The target is the ferredoxin reductase component of a Pseudomonadota dioxygenase, or possibly one domain of it: MTWHTLCGSDELPVGEMKSFIVDKHKIVLYHLSDGFFATQASCTHTFAPLARGKQLEDCKVQCPLHRARFDIRTGAVLDWANFPPGIQLLNVVRGEKALQTYKVSVKSGQVRVSVPEA

The starting design is a 73-residue minibinder: GLRREFKELMKEIKDNPPEKYKDYWKMHYDNAVEVADEFESDEELKDYMKDILILAKIYAPSFVEKMEKLLNN

Predicted structure:
Amino acid sequence: MTWHTLCGSDELPVGEMKSFIVDKHKIVLYHLSDGFFATQASCTHTFAPLARGKQLEDCKVQCPLHRARFDIRTGAVLDWANFPPGIQLLNVVRGEKALQTYKVSVKSGQVRVSVPEA
Amino acid sequence: GLRREFKELMKEIKDNPPEKYKDYWKMHYDNAVEVADEFESDEELKDYMKDILILAKIYAPSFVEKMEKLLNN
């Protein structure tokens, strides 16, 4: 595990998210009302980029393709894929899977993330 | 190779999208092209293609035969 500086804490407004590539790890950084959080960048359903999705109710990210929803702080599945009609057939072989989360630290106005070494 | 042929098929489907949910399908096929570059093996790509085939059988049946030919090569 190694720490990497992503950005200044002022560079990402509350309610926004931004993707980064850190030592080959693709992650998304979120600025929530209570701090910064990070998850893997790809939806666990069919790998869509979460940064192109929506942040909902401060704490949720919704996948842009199939509308799976995850708790940003924990990575937990809140709602599994539910779009388009017929997606339920794919869900037989692509079951619920939580997002990988990463530890985030803010120090001296810099947001840092801890990721496994490549 | 399989990756190149898959990407070409995704472009064909994107250019002739299913009648329902056209915006979703265009985005879906763009995502499929991006995801294909992240797989390290044809086996991983074939597993992904089988997932796409499930929805294609419902929404894009005219492309099912082409997809199945790629899976069997």

The target site consists mostly of loops, carrying F47 to P49, P64 to H66 and F83 to G86. Helices add R52, I87, L89 and L90, and a strand adds K26. The binder faces this surface mainly with its second and third helices. All structures and outcomes here are computed, and none has been checked by experiment. Mutations are always in the binder, and each design is built on and compared with the best design so far.

## Design 1

Might Y21->H + F39->G be expected to bind more poorly?

Result: Yes, far poorer binding is expected. Binder Y21 originally rests on target F83 and P85, and binder F39 on target F47. The variant cannot be placed reliably, so lost aromatic packing is only a plausible cause.

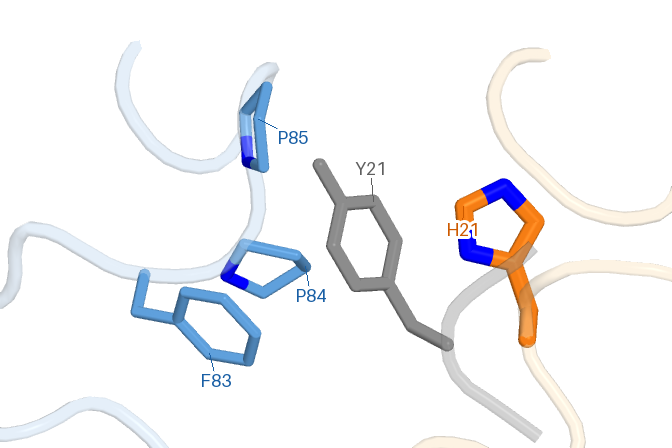
Y21->H overlaid on the earlier pose, with the old side chain gray, the new one orange and target F83, P84 and P85 blue. Dashes in these pictures mark polar contacts in a single prediction; some don't hold up in repeat predictions, and the text doesn't count them.

## Design 2

Is Y21->Q + E34->Y + I54->N harmful or helpful to the complex?

Result: Very harmful, by prediction. The mutations remove the ring at 21, a salt bridge to target R52 and a hydrophobic partner for target L89 and L90. No dependable model emerges to show what replaces them.

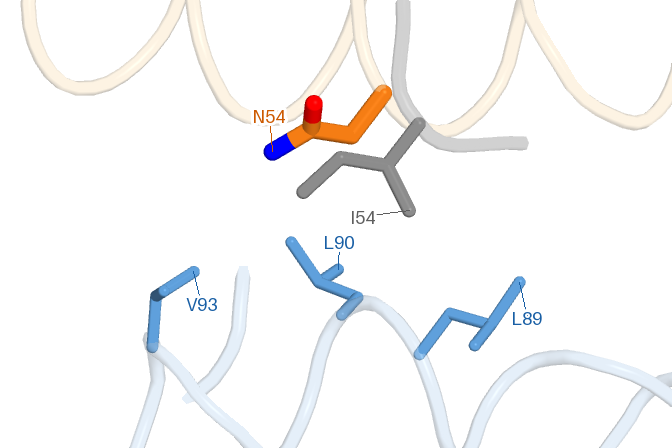
I54->N beside target L89, L90 and V93.

## Design 3

Can you tell whether E34->K + Y48->E damages the interface?

Result: Yes, binding likely suffers greatly. Binder K34 puts a positive charge near target R52, where there was a salt bridge, and E48 only grazes target F47, which the tyrosine lay against. Repulsion and lost packing may both contribute.

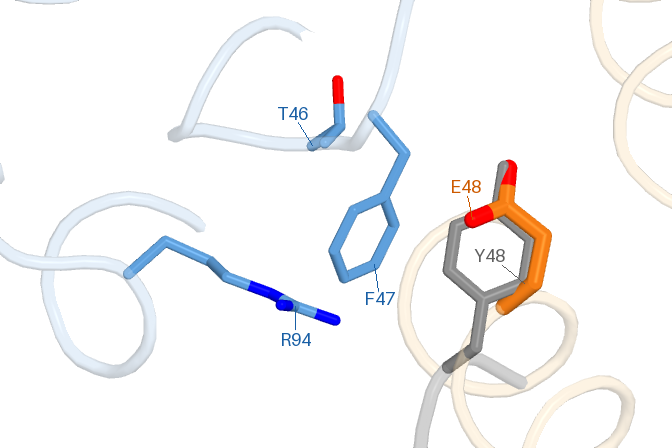
Y48->E with target T46, F47 and R94.

## Design 4

Might Y21->E + F39->I + L55->G weaken binding?

Result: Yes, much weaker binding is expected. Two aromatic contacts are replaced, and glycine removes the side chain that met target I87. Less hydrophobic cover is a possible explanation, though the new arrangement is uncertain.

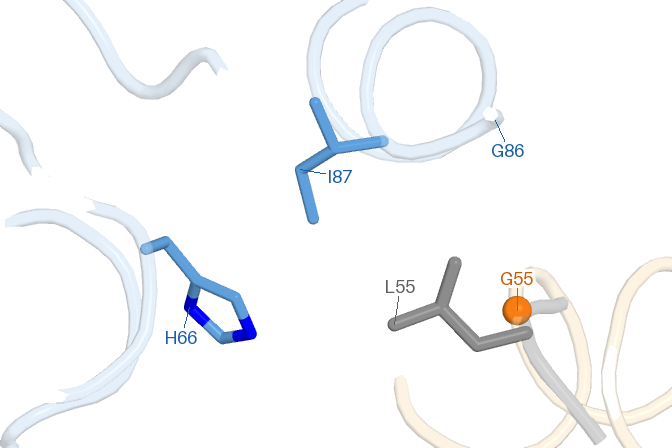
L55->G overlaid on the earlier pose, near target H66, G86 and I87.

## Design 5

Does Y24->F + M27->Y help or harm the complex?

Result: It is predicted to do great harm. Phenylalanine lacks the hydroxyl available for binder Y24's hydrogen bond to target H66, and tyrosine may fit poorly where M27 met target P64 and L65. There is no trustworthy structure to confirm either idea.

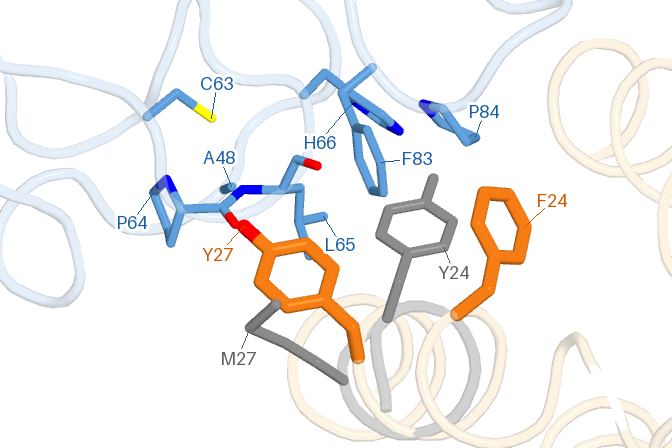
Y24->F + M27->Y overlaid on the earlier pose, near target P64, L65, H66 and F83.

## Design 6

Does Y24->E + N31->D damage the interface?

Result: Yes, binding likely suffers. Binder E24 lies against target F83 and P85 but loses the hydrogen bond to H66, while binder D31 gives up close packing with target A48 and L65. The binder shifts, and its new contacts apparently fail to compensate.

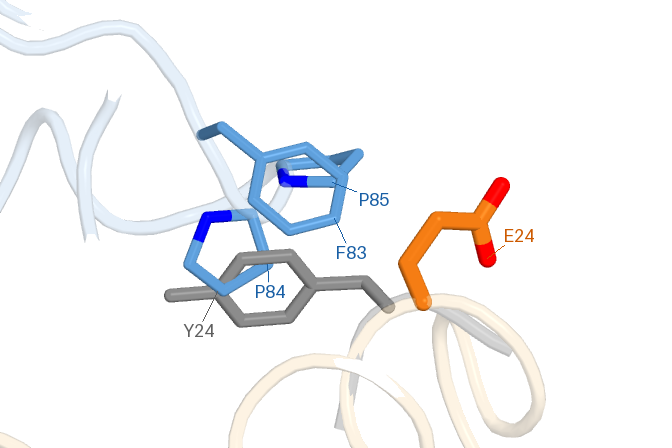
Y24->E near target F83, P84 and P85, with the old binder overlaid on the new pose.

## Design 7

Might the H28->M variant bind more poorly?

Result: No; it should bind better. The histidine only brushes target L65 and H66, whereas methionine settles against L65. A flexible, nonpolar chain probably suits that leucine better. This mutation is carried forward.

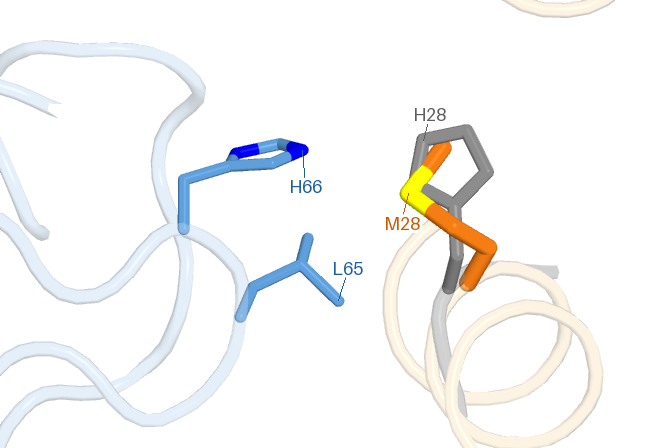
H28->M beside target L65 and H66.

## Design 8

Is L55->I harmful or helpful?

Result: Neither; the prediction is roughly neutral. Both side chains contact target P84 and I87, suggesting that this spot tolerates either branching pattern. The best design so far keeps L55.

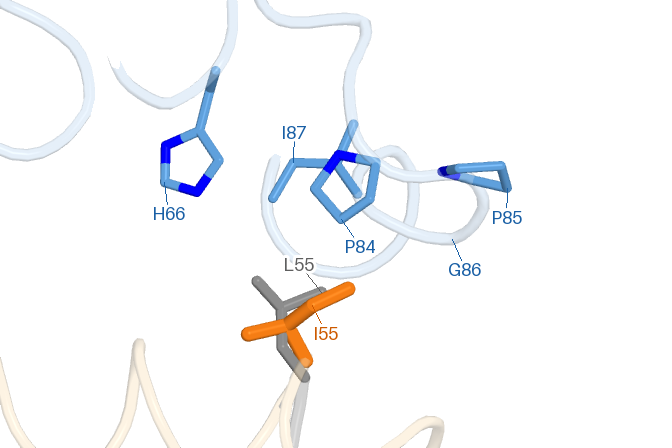
L55->I with target H66 and P84 to I87.

## Design 9

Would you say that I58->T damages the interface?

Result: Yes, binding likely suffers. Isoleucine covers target G86, while the smaller, more polar threonine just skims target L89. Glycine leaves its backbone exposed, which may favor a larger nonpolar partner. Binder Y21 also loses its packing, although Y59 gains hydrogen bonds.

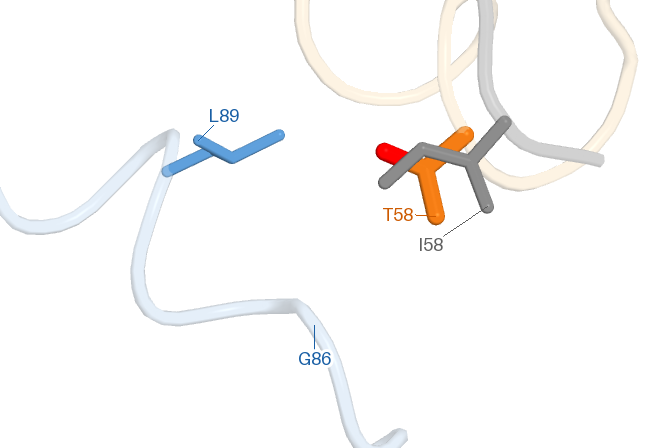
I58->T beside target G86 and L89.

## Design 10

Might Y59->V be expected to weaken binding?

Result: Yes, poorer binding is expected. Valine still meets target P84 but loses the tyrosine's packing and backbone hydrogen bond with target P85. Both reach and a hydrogen-bonding tip probably matter here.

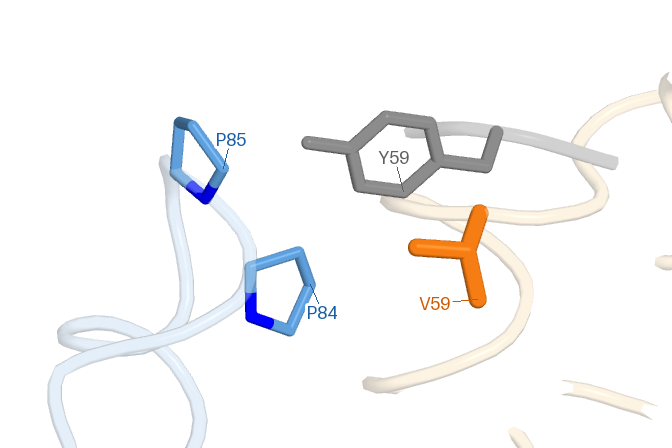
Y59->V beside target P84 and P85.

## Design 11

Is M27->H + I54->R + L55->I harmful or helpful to the complex?

Result: Very harmful, by prediction. Polar side chains replace the nonpolar partners of target L65, L89 and L90, and the binder's placement becomes unclear. Since L55->I alone is about neutral, suspicion falls on the other two mutations or on the combination.

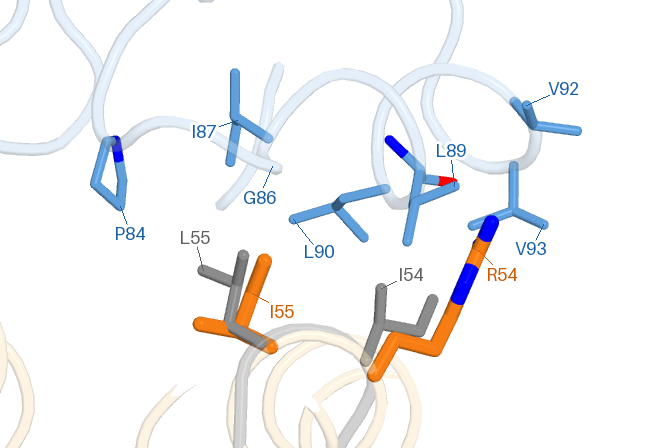
I54->R + L55->I overlaid on the earlier pose, near target P84, I87, L89 and L90.

## Design 12

Can you tell whether M27->L + M28->Q damages the interface?

Result: No, it likely benefits binding. Binder L27 touches target L65 more lightly than methionine did, Q28 keeps its position's contact with that leucine, and binder L55 gains target G86. These contacts do not clearly explain the improvement. Both mutations are carried forward.

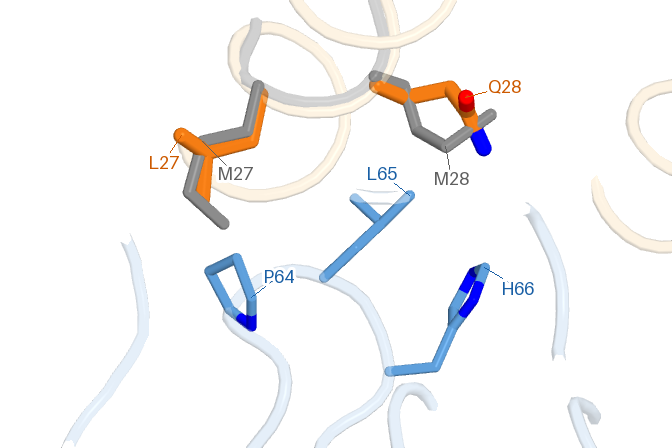
M27->L + M28->Q with target P64, L65 and H66.

## Design 13

Might N31->M + E34->W + D51->T bind more poorly?

Result: No; it should bind better. Binder M31 keeps target A48 and L65 and also reaches P49 and R52. Binder W34 trades the R52 salt bridge for packing against target P49, while T51 keeps target L90 but loses the bridge to target R94. Added nonpolar contact may outweigh both ion pairs. All three mutations are carried forward.

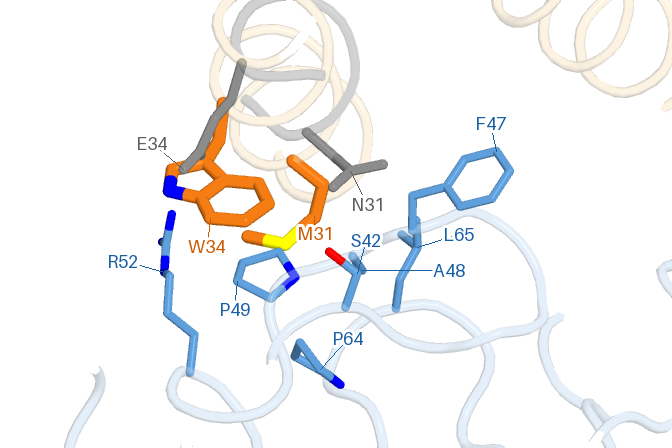
N31->M + E34->W with target A48, P49, R52 and L65.

## Design 14

Does V35->F + Y48->L + I58->M help or harm the complex?

Result: It is predicted to do great harm. Binder F35 and L48 still meet target F47, and M58 keeps target G86 but loses L89. Binder L55 and Y59 also lose contacts, while Y21 and Y24 regain some. Shape may matter beyond hydrophobicity, but no single mutation can be blamed.

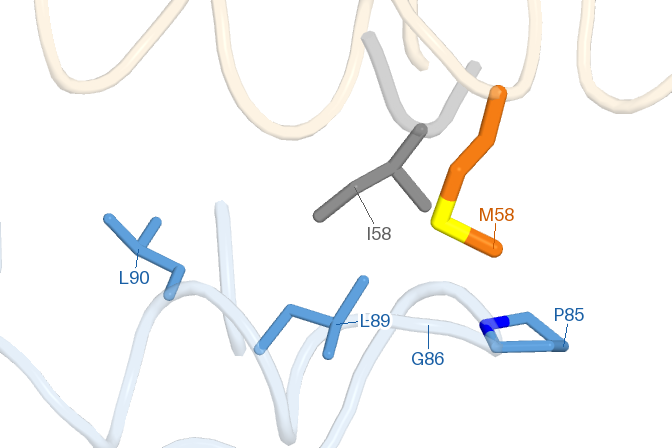
I58->M near target P85, G86, L89 and L90.

## Design 15

Does R4->K + M31->N + W34->E damage the interface?

Result: Yes, binding likely suffers. The salt bridge to target R52 returns, but positions 31 and 34 both lose target P49. Position 4 has no lasting target contact either way, so the M31 and W34 pair probably accounts for the difference.

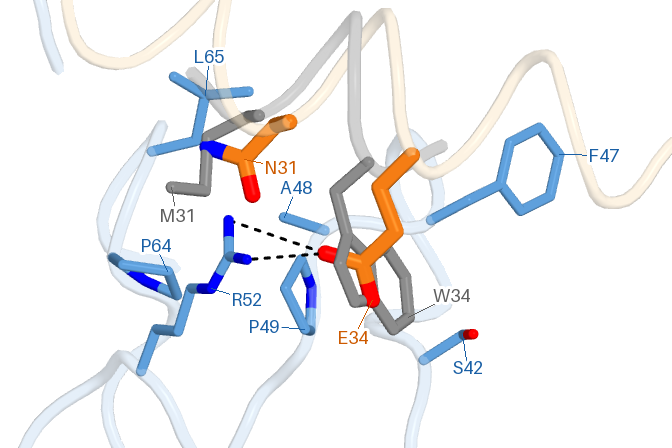
M31->N + W34->E with target A48, P49, R52 and L65.

## Design 16

Might the K26->D variant bind more poorly?

Result: No; binding should be similar. Neither side chain at binder position 26 stays in contact with the target, which probably explains why reversing the charge matters little. The mutation is not kept.

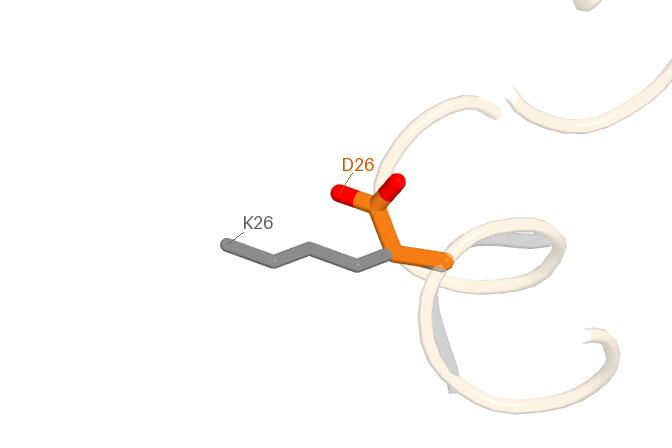
K26->D on the binder, with no target residue near enough to draw.

## Design 17

Is Y24->Q + D30->E + Y59->H harmful or helpful?

Result: Very harmful, by prediction. Binder Q24 exchanges target H66 and P84 for F83 and the L65 backbone. Binder Y59 hydrogen-bonds to the backbone of target P84, P85 and I87, whereas H59 keeps only the P85 bond. A new salt bridge from binder E30 to target R52 apparently cannot offset these losses.

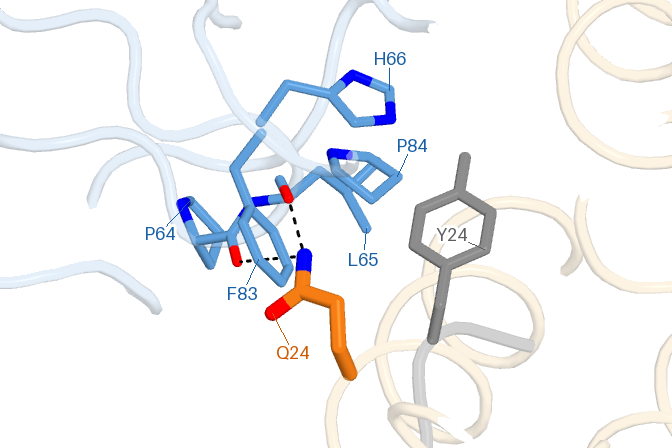
Y24->Q near target L65, H66, F83 and P84.

## What the target wants

The best overall is design 13, predicted to bind far better than the start: GLRREFKELMKEIKDNPPEKYKDYWKLQYDMAVWVADEFESDEELKDYMKTILILAKIYAPSFVEKMEKLLNN

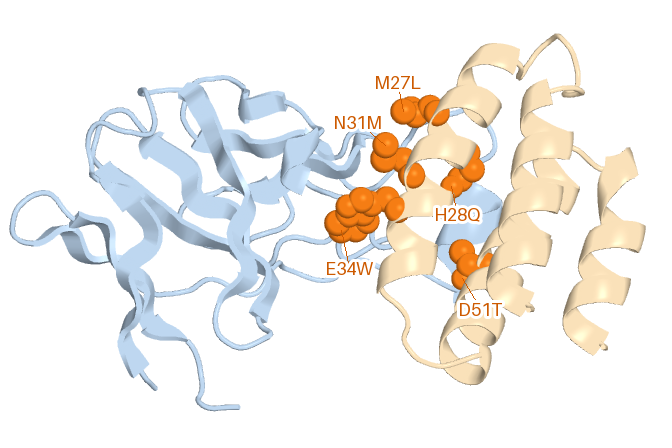
The final complex, with the target pale blue, the binder pale orange and side chains that differ from the start as orange spheres.

The predictions favor a largely nonpolar binder face with tyrosines at 24 and 59, which combine packing against target P84 with hydrogen bonds to target H66 and the loop backbone, respectively. Only Y59 is tested alone. On the second helix, they favor M31 with W34 over target P49, and L27 with Q28 beside target L65, each supported as a pair. Methionine at 28 also does better than histidine.

On the third helix, they favor isoleucine at 58 over target G86 and accept leucine or isoleucine at 55. Binder T51 and I54 cover target L90, and binder V35 and Y48 meet target F47. The salt bridge from binder E38 to target K26 remains, but its value is untested.

The predictions argue against shrinking positions 58 and 59. Less directly, through combined mutations, they also argue against placing charges on the target's hydrophobic patches, bringing a positive charge near target R52, or giving up packing on target P49 for a salt bridge.